Researcher: The target is a C-type lectin domain-containing protein from Decapoda: MKAMILLAGILLFAGGQGCDVGWVQIQESCFMFHMNVMLSWQDARAFCQDSESDLAKVVDGDTHRGVYVYIHTYGLSGSFWLGASDTASEGDWVWVTDDTRVEKGTPYWALGYNIFGFNQEPTGGPDENCLALDEERKYFFNDASCNLTYHPICMK

The starting design is an 88-residue minibinder: MLDEIRKLIKEFFKELDVDDELRRKYEKGFDRLLEILEENENSSKSKLIDLAYEKLIDIQEFYIENPNPDIFKAFFKAARKVQKVLRQ

Structure prediction before any mutation:
């Protein structure tokens, strides 16, 4: 519920620590979890860009933990899009905001399971080119089809 | 099967350097994995592997509480070996 509370003729807004109203600070950045929309990866990115932000970049354990804790603290559900893709070059995952490489073999990639056995994600191949925080994988990283509709997490 | 998996779990715990509270969470997680596998020991290999995967995902979640690369490395090593045992 979007609420503006009018008190004695003064309009009060709930804001984050150094973030605009509606944004929450996690580590050094401001994040917004858009629970009212589920969009394809490209549309989710455009959605964030319309608010002078982009899909979230998660590059360290403290940020990953902060995102995880926020999701659970506020009872959020569903999977979320992150700002990474390997569409330009299969297997070469990059953060789309700055084209830096998404490191493989890091603790943020989920345990995967396919016909070849248990392996760390990404395992989806050329049909799963967009990065998600996967609800079924406890909000660890998973490569997913870019056409799936998930919630945007915007970051600025 | 179960004895081999118990050995793999012991190897994981030798590499686990966390406080006692978090260690206990990992212990309960792996105990639950063993219980599920024992309860379903007459099931197909594919069902056992599916059940193991589900519990290993639950165990991976404890990583959030202490994001230590050594724990991560040990966990995936154990998970791959568990799956190999179940496929025998």
């Amino acid at each position: 519920m979007k609420a503006m509370i009018l008190l004695a003729g003064i309009l009060l807004f709930a804001g984050g620590q150094g973030c605009d109203v509606g944004w929450v600070q996690i580590q050094e950045s401001c994040f917004m979890f858009h629970m009212n929309v589920m969009l394809s990866w490209q549309d989710a990115r455009a959605f964030c860009q319309d608010s002078e932000s982009d899909l979230a970049k998660v590059v360290d354990g403290d940020t990953h933990r902060g995102v995880y804790v926020y999701i659970h603290t506020y009872g959020l559900s569903g999977s979320f899009w992150l700002g990474a893709s390997d569409t330009a070059s299969e297997g070469d995952w990059v953060w789309v905001t700055d084209d830096t490489r998404v490191e493989k073999g890091t603790p943020y990639w989920a345990l995967g399971y396919n016909i070849f056995g248990f392996n760390q994600e990404p395992t989806g191949g050329p049909d799963e080119n967009c990065l998600a925080l996967d609800e079924e994988r406890k909000y660890f990283f998973n490569d997913a089809s870019c056409n799936l509709t998930y919630h945007p997490i915007c970051m600025k | 099967m179960l004895d081999e998996i118990r050995k793999l779990i012991k190897e994981f715990f030798k590499e686990l350097d966390v406080d006692d509270e978090l260690r206990r969470k990992y212990e309960k997680g792996f105990d639950r994995l063993l219980e599920i596998l024992e309860e379903n020991e007459n099931s197909s290999k594919s069902k056992l592997i599916d059940l193991a995967y589900e519990k290993l995902i639950d165990i991976q979640e404890f990583y959030i509480e202490n994001p230590n690369p050594d724990i991560f490395k040990a966990f995936f090593k154990a998970a791959r070996k568990v799956q190999k045992v179940l496929r025998q």

How does it sit?

Modeller: Binder helix 3 runs across the target, with Y53 against target L111, Y113 and F118, and I64 against target Y68 and F140. Binder helix 4 lies alongside, touching target loops around P107 and G117. All structures and binding effects here are computed estimates that experiments would have to confirm.

Researcher: The first round swaps R to I at position 80. Does that bind more tightly?

Modeller: No, less tightly, the prediction says. Binder R80, in helix 4, only grazes target F118 and N119, and isoleucine makes no lasting contact. This edge may suit a long polar side chain. We keep the starting design.

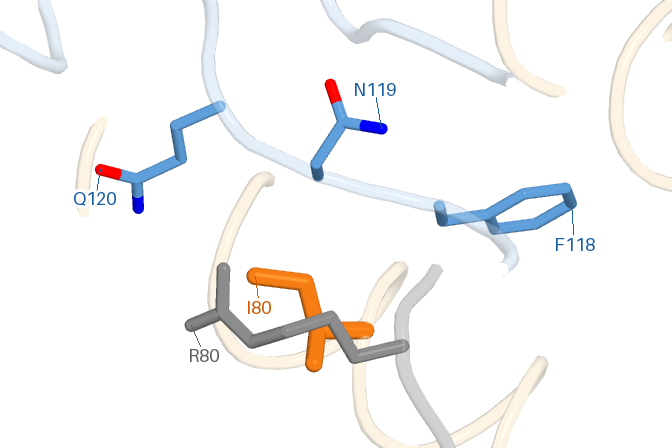
R to I at position 80 near target F118, N119 and Q120, with the old side chain gray, the new one orange and target residues blue. Each close-up shows one of several predicted models, with close polar atoms joined by dashes; only those that persist from model to model count as bonds in the text.

Researcher: What does E to K at position 65 do?

Modeller: It greatly weakens predicted binding, so it is dropped. Binder E65, in helix 3, only brushes target R65, yet with lysine no reliable bound arrangement emerges. Repulsion between positive charges is a plausible cause.

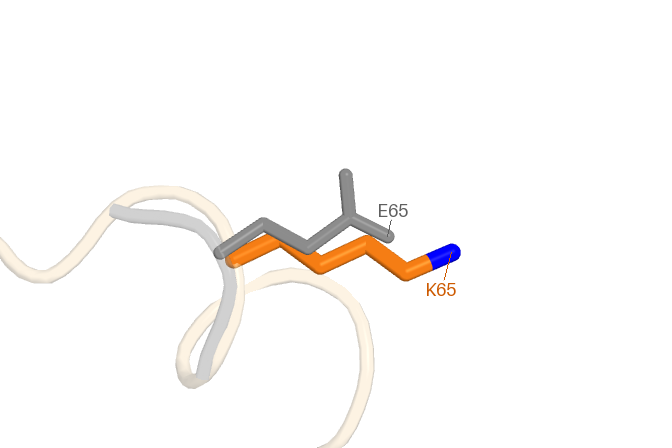
E to K at position 65, with no target residue near enough to draw.

Researcher: How do I to H at position 64 and F to W at 76 look together?

Modeller: Unremarkable, with predicted binding about unchanged, so neither is kept. Histidine loses contact with target R65 but hydrogen-bonds to the target's K138 backbone. Tryptophan, in helix 4, trades target A110 for N119. Gains and losses may cancel.

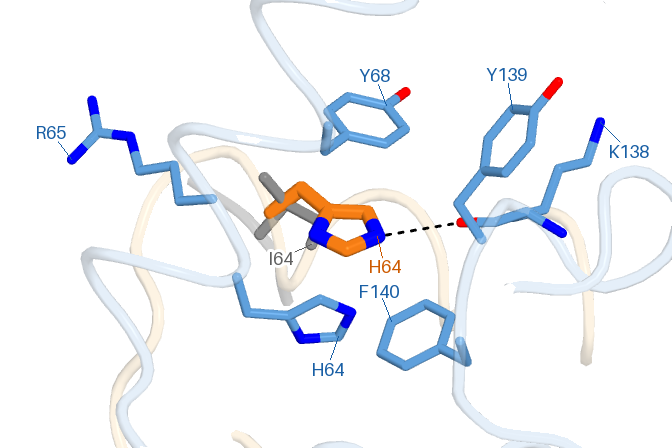
I to H at position 64 among target H64, R65, Y68, K138 and F140.

Researcher: Would Q to H at position 60 hurt?

Modeller: Yes, it's predicted to hurt, and is discarded. Glutamine, in helix 3, hydrogen-bonds to the target's L111 backbone, whereas histidine bonds to that of P107. Binder F75 and A79 also leave target L111, suggesting that the ring unsettles nearby packing.

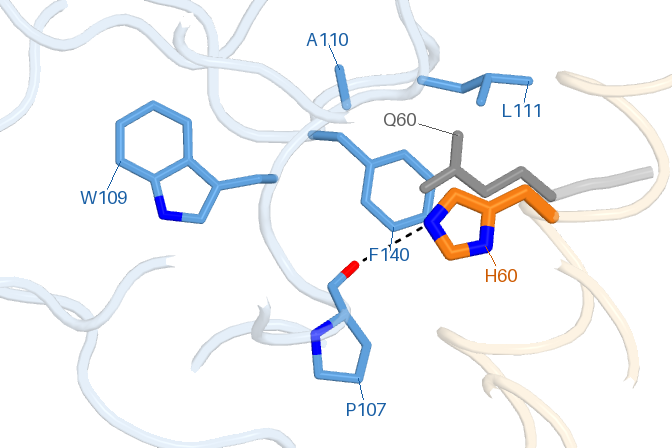
Q to H at position 60 beside target P107, L111 and F140.

Researcher: With I to F at position 57, F to L at 72 and R to E at 87, is binding tighter?

Modeller: No, it is predicted to be far looser, and all are dropped. Binder I57 rests on target R137 and K138, F72 on target T106 and P107, and R87 bonds to the target's I115 backbone. The variant has no dependable placement, and no single swap can be blamed.

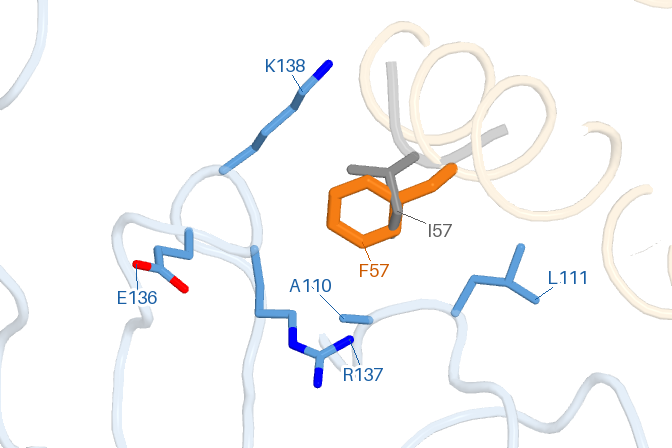
I to F at position 57 near target E136, R137 and K138.

Researcher: What do I to L at position 49 and Q to S at 83 do?

Modeller: They greatly strengthen predicted binding, making this the best design so far. Leucine, in helix 3, still touches target Y113 and F118. Serine, in helix 4, stays against target G117 and F118 and adds a hydrogen bond to the F118 backbone. Binder A52 now reaches that residue too, and binder R87 reaches target F116. The fit seems closer, though the swaps share the credit.

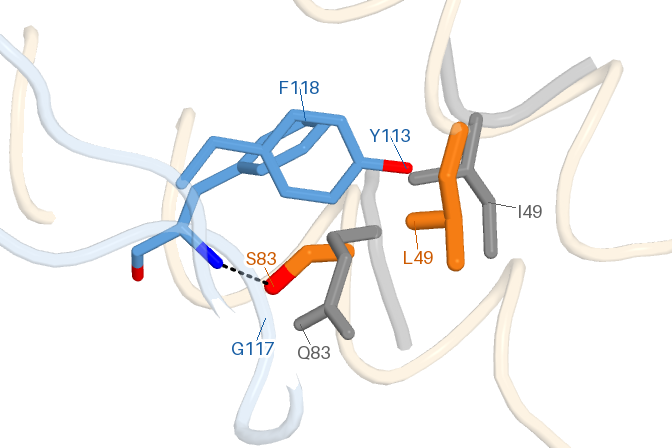
Q to S at position 83 and I to L at 49 around target Y113, G117 and F118.

Researcher: How does I to F at position 57 look alone?

Modeller: Poor; modelled binding deteriorates sharply, so isoleucine stays. The ring extends to target E136, but binder Y53 loses its hydrogen bond to target R137, and binder F76 leaves target A110. Phenylalanine is probably too bulky here.

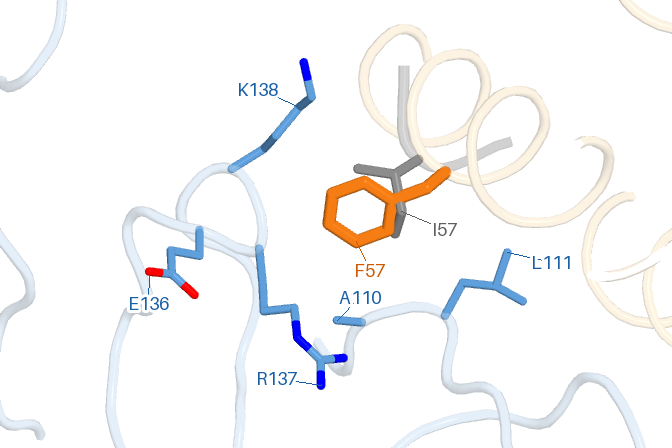
I to F at position 57 against target E136, R137 and K138.

Researcher: Would E to A at position 61, Y to R at 63 and A to V at 79 hurt?

Modeller: Yes, they're predicted to hurt badly, and none is kept. Alanine cannot make glutamate's hydrogen bond to target Y68. Arginine gains a bond to the target's W109 backbone but removes an aromatic ring from target P107 and F140. Valine adds contact with target F118. The lost bond or ring could matter, but neither is tested alone.

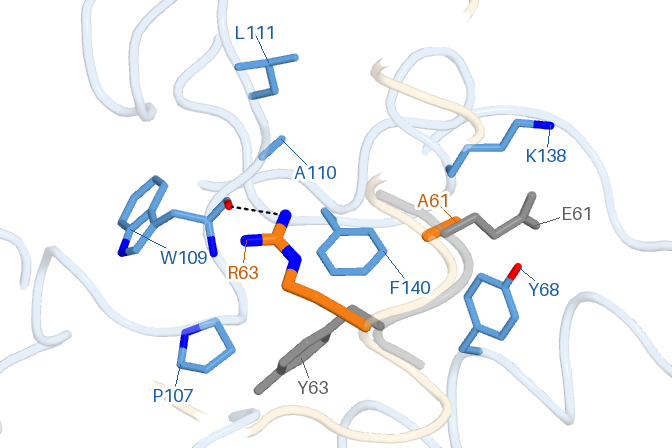
Y to R at position 63 and E to A at 61 near target Y68, P107, W109, K138 and F140.

Researcher: Does I to L at position 57 bind more tightly?

Modeller: Yes, more tightly in the model, and it becomes the best design so far. Leucine touches the same target residues, R137 and K138, so the contacts don't explain the gain. Its branching may fit their long carbon stems better, without phenylalanine's bulk.

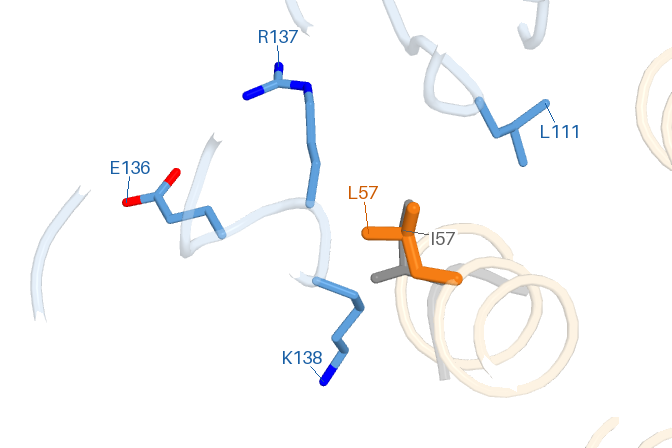
I to L at position 57 beside target R137 and K138.

Researcher: What do Y to F at position 53 and R to M at 87 do?

Modeller: Nothing notable; predicted binding holds steady, and we keep neither. Phenylalanine loses the hydrogen bonds to target L111 and R137 but preserves the ring's packing. Methionine gives up the bond to target I115 while lying against target F116 and G117. Those bonds seem dispensable, unless the swaps offset each other.

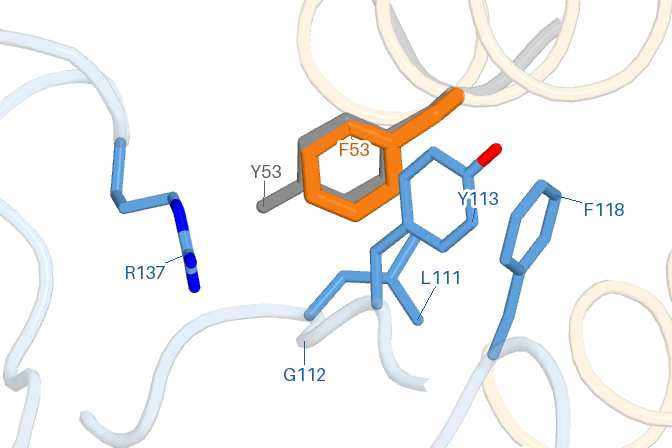
Y to F at position 53 among target L111, G112, Y113, F118 and R137.

Researcher: How about D to P at position 50, F to A at 76 and R to V at 80?

Modeller: Poor; computed binding falls steeply, so they are dropped. Proline loses aspartate's hydrogen bond to target Y113 and may strain helix 3. Alanine gives up phenylalanine's packing on target L111 and scarcely reaches target Q120. Valine still touches target N119. Any of them could contribute.

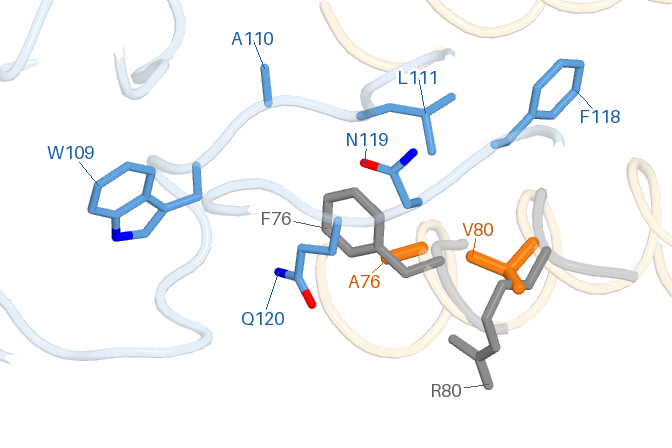
F to A at position 76 and R to V at 80 near target L111, N119 and Q120.

Researcher: Would S to W at position 83 hurt?

Modeller: Yes, it's predicted to hurt a lot, so serine stays. Tryptophan reaches target Y113 but loses the bond to the target's F118 backbone, while binder L49 and A52 lose their hold on this patch. The large ring apparently wedges helix 3 away.

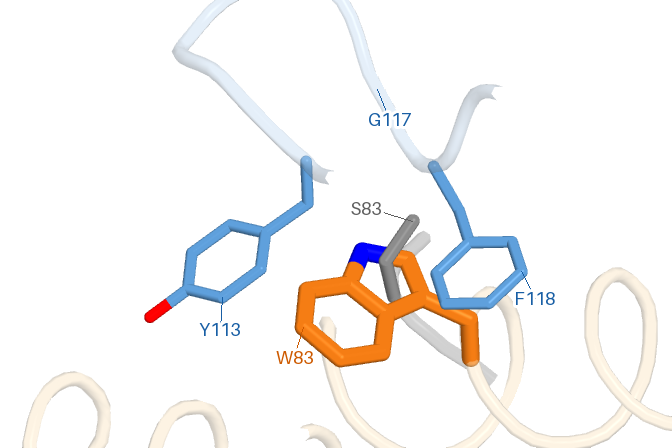
S to W at position 83 beside target Y113, G117 and F118.

Researcher: Do D to F at position 50, L to V at 56 and E to Y at 61 tighten binding?

Modeller: No, the prediction is far weaker, and all are discarded. Phenylalanine and tyrosine still touch target Y113 and Y68, respectively, but lose the acids' hydrogen bonds to them. The shorter valine remains on target L111 and F118. Aromatic contact may be a poor substitute for those bonds, though the effects can't be separated.

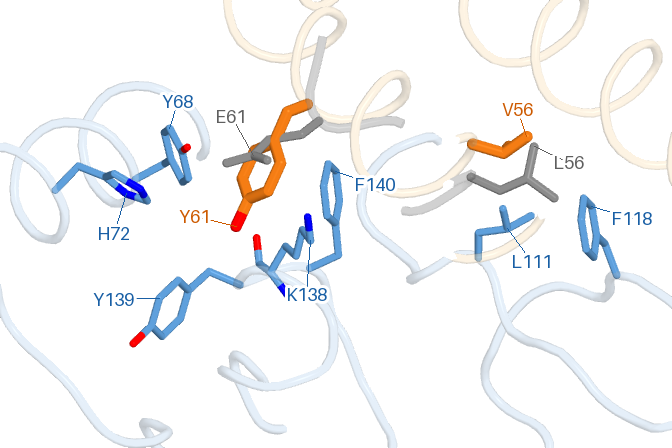
E to Y at position 61 and L to V at 56 near target Y68, L111, F118 and K138.

Researcher: What do I to R at position 64 and R to K at 80 do?

Modeller: They weaken predicted binding greatly and are dropped. Arginine bonds to the target's K138 backbone, as histidine does there, but loses packing on target H64 and R65. Lysine only skims target F118 and N119. A positive charge near target R65 and K138 may be costly, though lysine could also contribute.

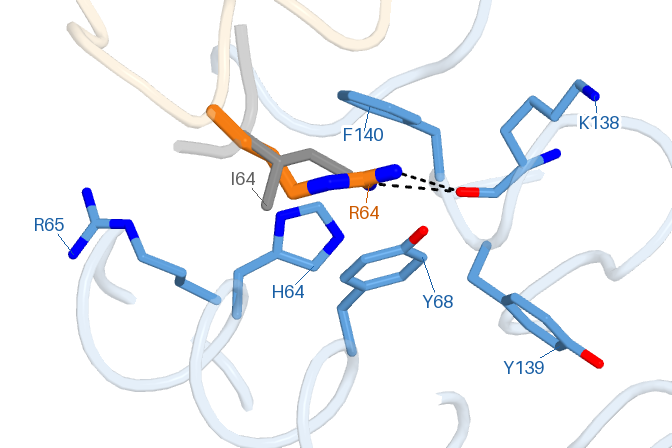
I to R at position 64 among target H64, R65, Y68, K138 and F140.

Researcher: How do P to L at position 67, F to M at 72 and R to M at 87 look?

Modeller: Promising: predicted binding improves, and all are kept. In the binder's loop, proline has no stable contact, whereas leucine lies against target G61, D62 and R65. Binder M72 retains target P107 but loses T106, and binder M87 retains target F116 without the I115 bond. Leucine's added packing is a plausible explanation, but it isn't isolated.

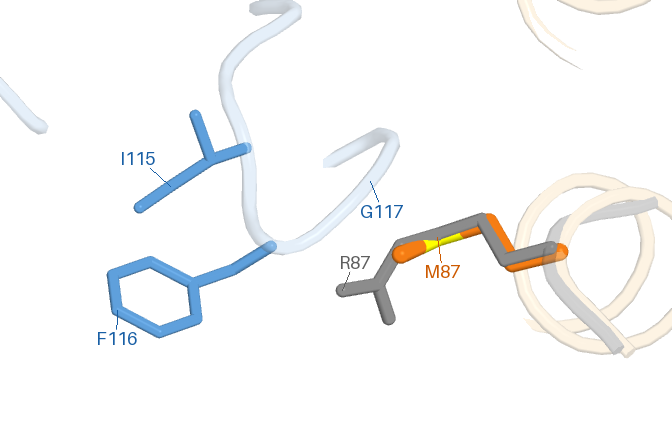
R to M at position 87 beside target I115, F116 and G117.

Researcher: Which design is best overall?

Modeller: That one, which carries L49, L57, L67, M72, S83 and M87 and is predicted to bind far better than the start, with a confidently modelled interface: MLDEIRKLIKEFFKELDVDDELRRKYEKGFDRLLEILEENENSSKSKLLDLAYEKLLDIQEFYIENLNPDIMKAFFKAARKVSKVLMQ

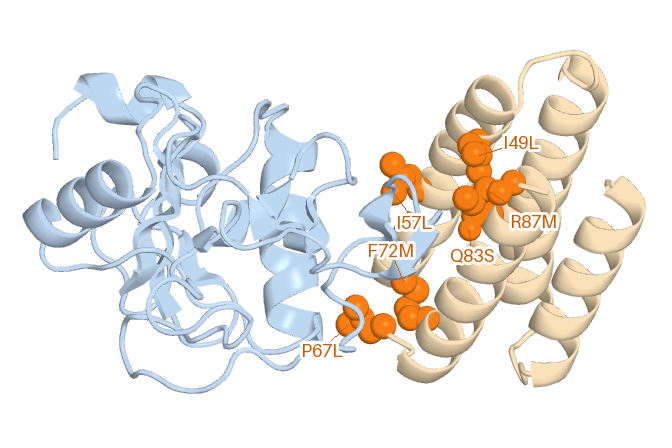
The final complex, with the target pale blue, the binder pale orange and side chains that differ from the start as orange spheres.

Researcher: What does this target want from a binder?

Modeller: The predictions favor nonpolar cover of target L111, Y113 and F118, supplied by binder L49, L56, F76 and an aromatic ring at 53, with a small serine at 83 bonding to the target backbone. They favor leucine at 57 against target R137 and K138, and glutamine over histidine at 60.

With less certainty, because these come from grouped swaps, they favor binder D50 and E61 bonding to target Y113 and Y68, binder Y63 and I64 around target F140, and nonpolar side chains at 67, 72 and 87 along the rim. They argue against bulky rings at 57 and 83, isoleucine in place of R80, and positive charge at 65 and possibly 64.